User: The target is a CSD domain-containing protein from Rhodospirillales: MSDYQGDGGDVREVRGKIKWFRADKGYGFVTPADGSSDVFLHISALKDAGLQDAPEGSSIHCEVGQGRKGIQVLRIISLDTSTATARPPRRPSMPPRMSDH

The starting nanobody, numbered sequentially, is: QVQLVESGGGLVQAGGSLRLSCAASGNLFEVYTMGWYRQTPGSQRELVATIMSVEGNFAGNTNYVDSVKGRFTISGDNAKNTVYLQMSSLKPEDTAVYYCNLGDLLSGGSDEDDYWGQGTQVTVSS

This is the structural model for those sequences.
Amino acid sequence: MSDYQGDGGDVREVRGKIKWFRADKGYGFVTPADGSSDVFLHISALKDAGLQDAPEGSSIHCEVGQGRKGIQVLRIISLDTSTATARPPRRPSMPPRMSDH
Amino acid sequence: QVQLVESGGGLVQAGGSLRLSCAASGNLFEVYTMGWYRQTPGSQRELVATIMSVEGNFAGNTNYVDSVKGRFTISGDNAKNTVYLQMSSLKPEDTAVYYCNLGDLLSGGSDEDDYWGQGTQVTVSS
């Protein structure tokens, strides 16, 4: 048994919205409802919750804390896609990258 | 591979300031953190401050250990892939070896994915 989890820090519950998530790149961000800074969301947290995607505008309830590589979503408690925005018109953002993944 | 070149440590009196820098080069990741951890003898390495880079831009997403909030500021220079830790109002308890760290946020979290600098001694005399 180990009390030290390398991921450090206090865990807090956060409610917010998916700012965006690129499933092809494996990451995105959550915008907390309390106005705090956006939180990094890695696809592994989605997969651990049985999810494959997190559409923009979805409502999320999650635990956030110091992960091994910075503050991030540690665990998704729930994701409600009924609040997702409709797929927006193609946004001018970085072009999709082919991943050998 | 990633290489980290750090500088800026030294001896300073309490209340003084130092600026650490860490330049990253090599095959940088799409999304990563850079920052500093510090360590004193007999203790585990402690996070001091980190900043996130997304596709070559340091976008904020800063994090600080509570004991340095308001005194230390981490920032980045996108063109140089360099982060700076401005350390102000230094206290003797800030005395430690400061290690630059770069960690890929997209990997599975293996320790072998992190890169570490050589460490820079910061000594704050009372």

Where do they meet?

Reply: The nanobody's V31, M52, V54, L105 and L106 cover an aromatic patch formed by target strand residues Y27, F29 and F40. Around it, nanobody E30, D111 and D114 form salt bridges with target loop residues K25, R68 and K69, respectively. All structures and binding effects here are computed and would need testing in the laboratory.

User: Taking that nanobody as the template, what does M52->N + L106->G do?

Reply: It is predicted to bind better and becomes the template. In CDR2, position 52 trades contact with target F29 and F40 for a hydrogen bond to the I71 backbone. In CDR3, glycine gives up leucine's contact with target Y27 and backbone hydrogen bond to H42. The pose shifts, bringing framework N61 against target I71 and the nanobody's own K69 into a salt bridge with target D10. Neither change can be credited alone.

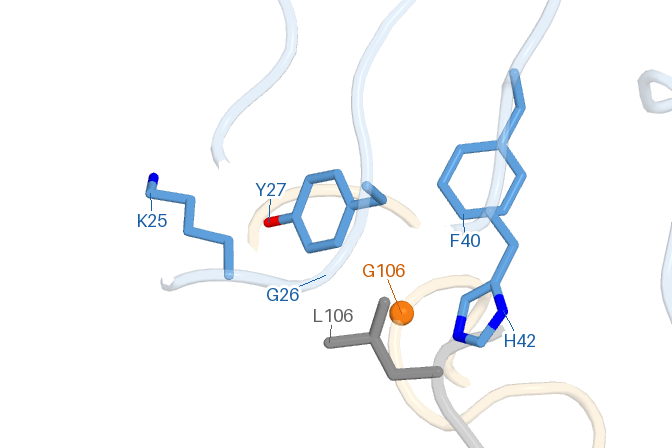
L106->G near target Y27, F40 and H42, with the old side chain gray, the new one orange and target residues blue. Here and below, any dashes link polar atoms that lie close in one sampled model; the text follows the consensus of the predictions, so the two can differ.

User: And E30->Q + G103->E + D114->H?

Reply: This mutant scores far below the template, with no reliable placement on the target. CDR1's E30 and CDR3's D114 pair with target K25 and K69 in the template, so losing their charges may contribute, as may enlarging G103 beside target K69.

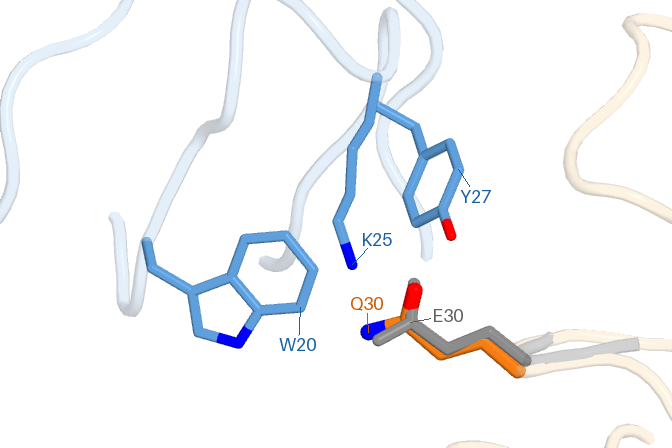
E30->Q overlaid on the template's pose, near target W20, K25 and Y27.

User: What about V31->I + T50->Q?

Reply: The pair is expected to hurt greatly. In CDR1, isoleucine keeps valine's contacts with target Y27 and F29 but loses F40. CDR2's Q50 gains a hydrogen bond to target Q66, while framework N63 stops resting against that residue. The larger side chains may disturb a close fit.

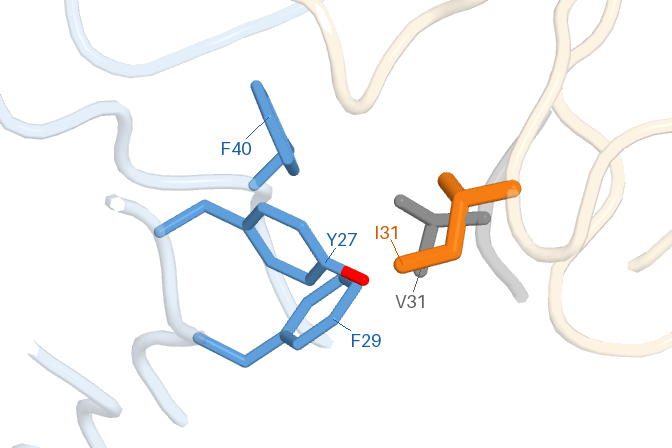
V31->I beside target Y27, F29 and F40.

User: How does V54->W fare?

Reply: It is predicted to be advantageous and is carried forward. Both residues lie against target F29, but tryptophan's broad ring probably covers it better, even though nanobody N61 loses touch with target I71.

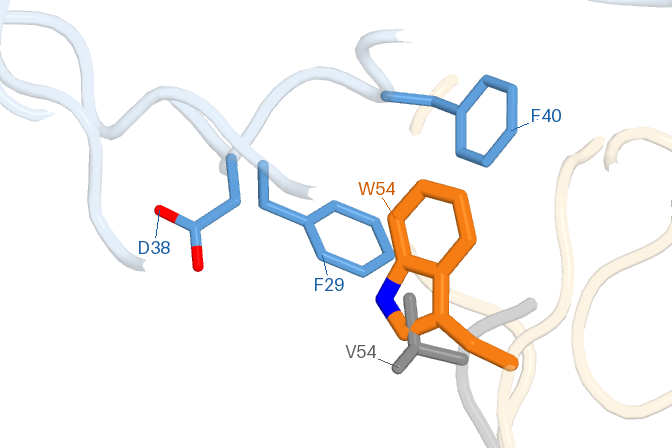
V54->W beside target F29, D38 and F40.

User: And D113->K?

Reply: Binding is predicted to be worse. Either CDR3 residue only grazes target K69, so the likely cause is placing a positive charge near another.

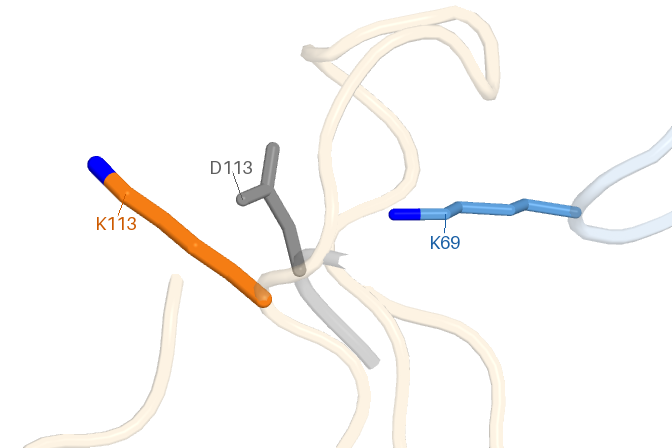
D113->K near target K69.

User: What happens with W54->T + L105->N + S107->Y?

Reply: This is predicted to be severely damaging, and the binding position becomes uncertain. Polar residues replace W54, which covers target F29, and L105, which lies against F40 and K69. The serine that hydrogen-bonds to target K69 also goes. Lost hydrophobic contact is a plausible cause.

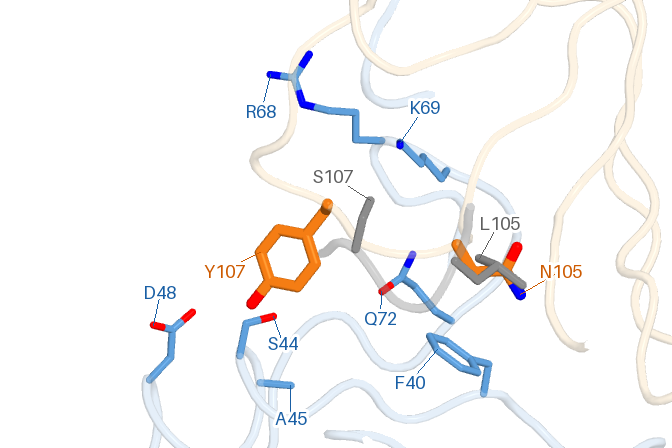
S107->Y + L105->N overlaid on the template's pose, near target F40, R68 and K69.

User: And N52->G + S110->N?

Reply: It scores far below the template. Position 52 loses its hydrogen bond to the target I71 backbone, and CDR3's position 110 loses its backbone bond to K69, merely brushing R68. Nanobody T33 and T50 also lose contacts. New links from nanobody E55 to target K19 and W20 apparently cannot compensate.

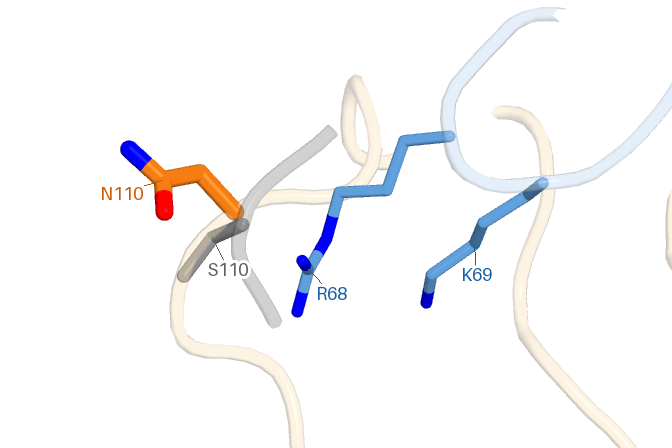
S110->N near target R68 and K69.

User: What about E55->G + G106->L + G108->L?

Reply: Together they are expected to help, giving a new template. Restored L106 keeps the backbone hydrogen bond to target H42 that glycine makes in this background, and adds contact with Y27 and F40. L108 rests against target H42 and Q72, where glycine hardly reaches. CDR2's position 55 makes no lasting contact either way. The leucines' added surface is a likely, though unisolated, explanation.

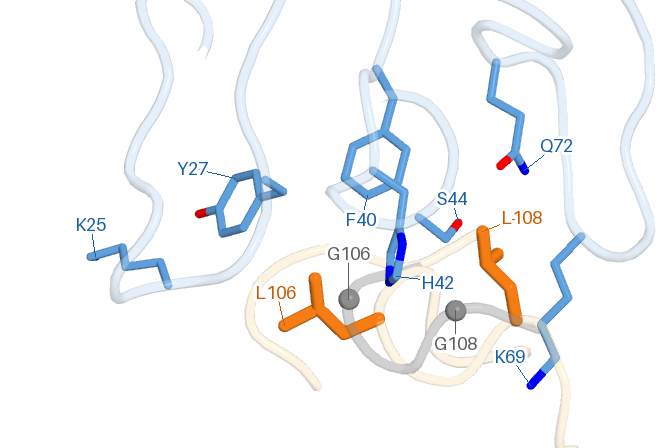
G106->L + G108->L beside target Y27, F40, H42 and Q72.

User: And E30->V + L106->Y?

Reply: The mutant is predicted to bind much worse, with no dependable pose. Valine cannot reproduce E30's salt bridge to target K25 or hydrogen bond to Y27, and tyrosine may be too bulky for leucine's place against Y27 and F40.

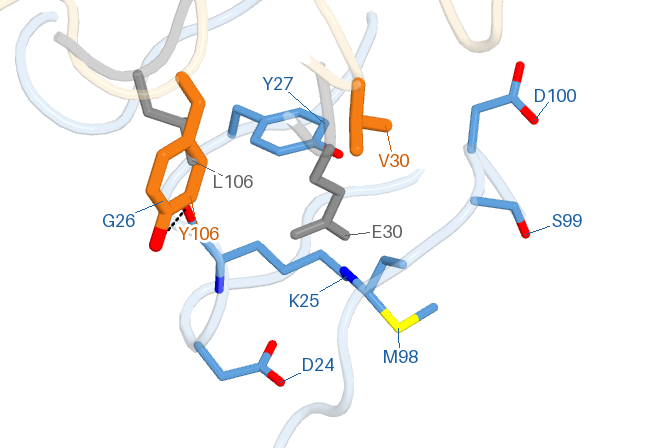
L106->Y + E30->V near target K25, G26 and Y27.

User: How about L106->S + L108->W + D114->E?

Reply: The score falls far below the template's, and the docking is unresolved. Serine offers target Y27 and F40 little hydrophobic surface, tryptophan may crowd H42, and glutamate lengthens the side chain paired with target K69. Any could contribute.

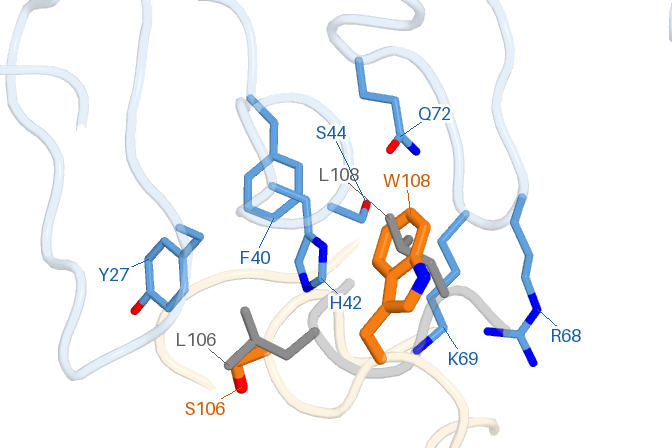
L108->W + L106->S near target Y27, F40, H42 and Q72.

User: What does E30->D + S53->A + D111->E do?

Reply: It scores above the template and replaces it. The contacts do not explain why: D30 loses the salt bridge to target K25 and only skims Y27, framework L47 leaves target Q66, and positions 53 in CDR2 and 111 in CDR3 have no persistent partner before or after. The K25 bridge therefore seems dispensable.

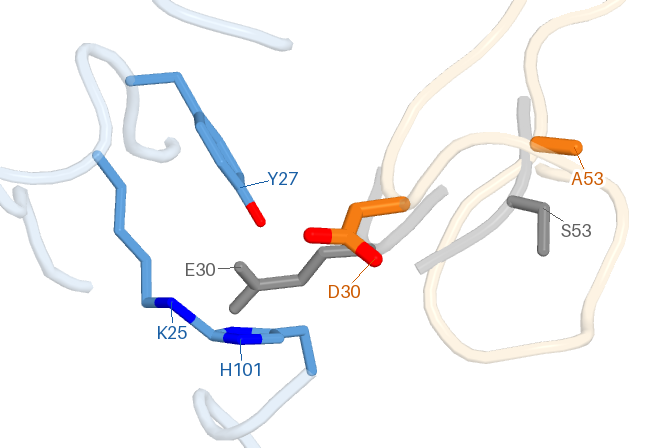
E30->D + S53->A near target K25, Y27 and H101.

User: And L105->T + L106->F + S107->W?

Reply: This is expected to hurt badly, leaving no trustworthy pose. Both leucines against target F40 are replaced, and a large ring takes over from a serine at the edge of target K69. The loop may no longer fit.

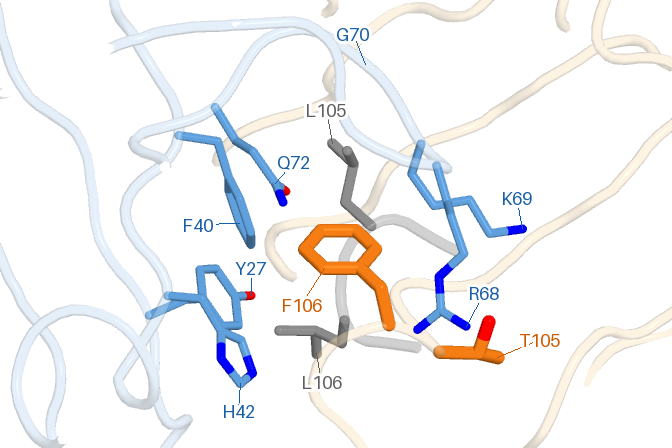
L106->F + L105->T near target Y27, F40, H42 and K69.

User: What about D104->T?

Reply: Predicted binding is much worse. Both residues make only marginal contact with target K69, so the contacts leave this unexplained. Aspartate may support the shape of CDR3 or supply useful negative charge.

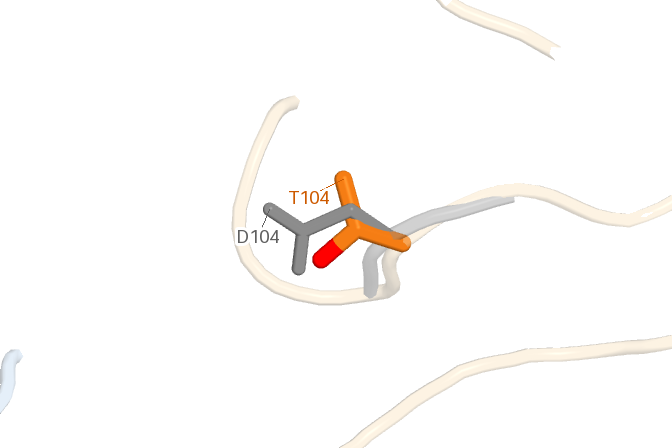
D104->T, with no target residue close enough to be drawn.

User: And L105->P + L106->S + L108->G?

Reply: It is predicted to be highly damaging, and no convincing complex emerges. The leucines that cover target Y27, F40, H42 and K69 all go, and proline may also distort the loop.

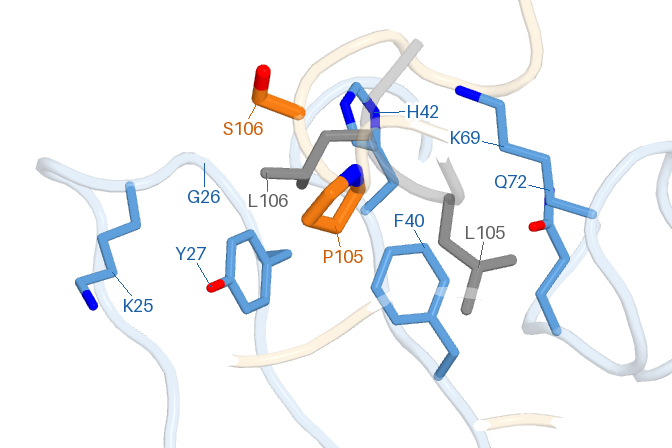
L106->S + L105->P near target Y27, F40, H42 and K69.

User: How does L105->I + L106->R compare?

Reply: It scores well below the template, a large drop. Both positions keep their contacts, though nanobody W54 loses target F40. Arginine's charge on the aromatic patch or isoleucine's different branching could be responsible.

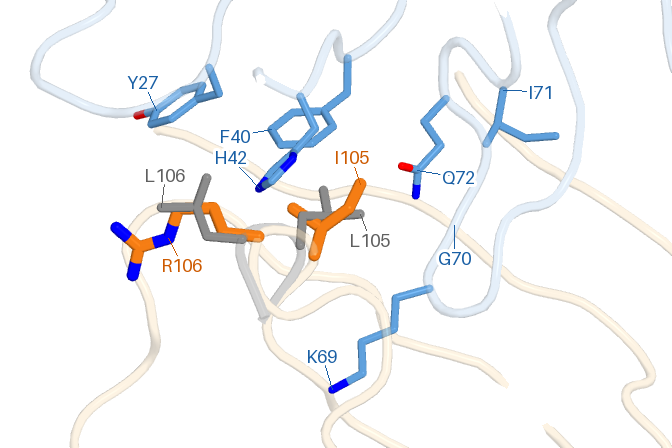
L106->R + L105->I beside target Y27, F40, H42 and K69.

User: And L106->D?

Reply: It is predicted to bind far worse, without a credible pose. Since glycine is accommodated here in earlier templates, the cost probably includes forcing a negative charge against target Y27 and F40, beyond losing leucine's surface.

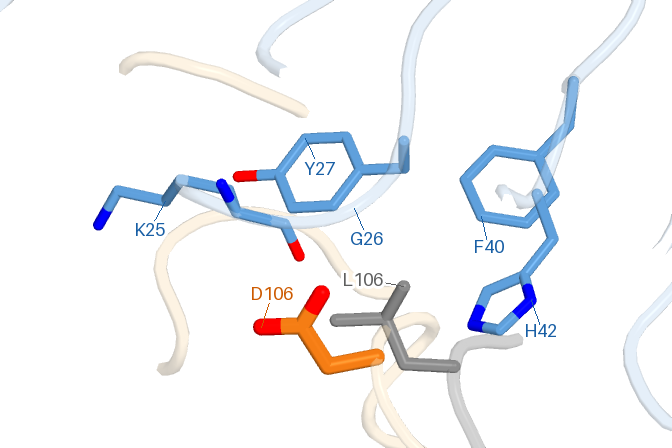
L106->D near target Y27, F40 and H42.

User: Which design is best overall?

Reply: The template carrying E30->D + M52->N + S53->A + V54->W + E55->G + G108->L + D111->E, with L106 restored, scores far above the start and has a confidently predicted interface. Its sequence is: QVQLVESGGGLVQAGGSLRLSCAASGNLFDVYTMGWYRQTPGSQRELVATINAWGGNFAGNTNYVDSVKGRFTISGDNAKNTVYLQMSSLKPEDTAVYYCNLGDLLSLGSEEDDYWGQGTQVTVSS

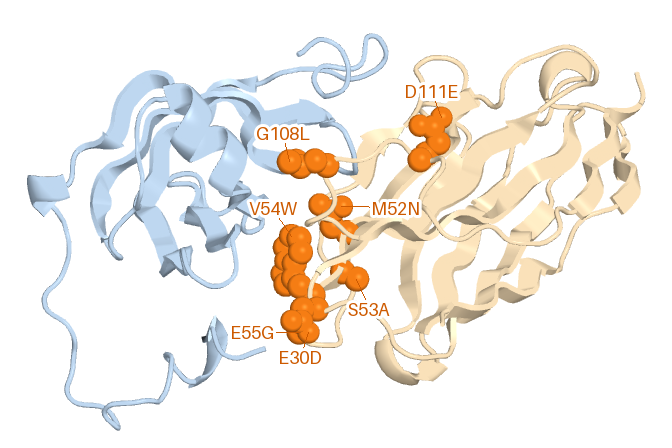
The final complex, with the target pale blue, the nanobody pale orange and side chains that differ from the start as orange spheres.

User: What does this target want from a binder?

Reply: The predictions favor well-fitted hydrophobic cover for its aromatic strands: nanobody V31 and L106 on target Y27 and F40, W54 on F29 and F40, L105 on F40 and K69, and L108 on H42. Around these, they favor hydrogen bonds from nanobody N52, N61 and N63 to the target's I71 backbone, D38 backbone and Q66, respectively. Acidic nanobody residues at 113 and 114 pair with target K69, and the nanobody's K69 pairs with target D10.

Single changes argue against aspartate at nanobody position 106, lysine at 113 and replacing D104 with threonine. Combined changes also suggest avoiding aromatics or arginine at 106 and polar residues at 105, though they cannot assign the cost to one position.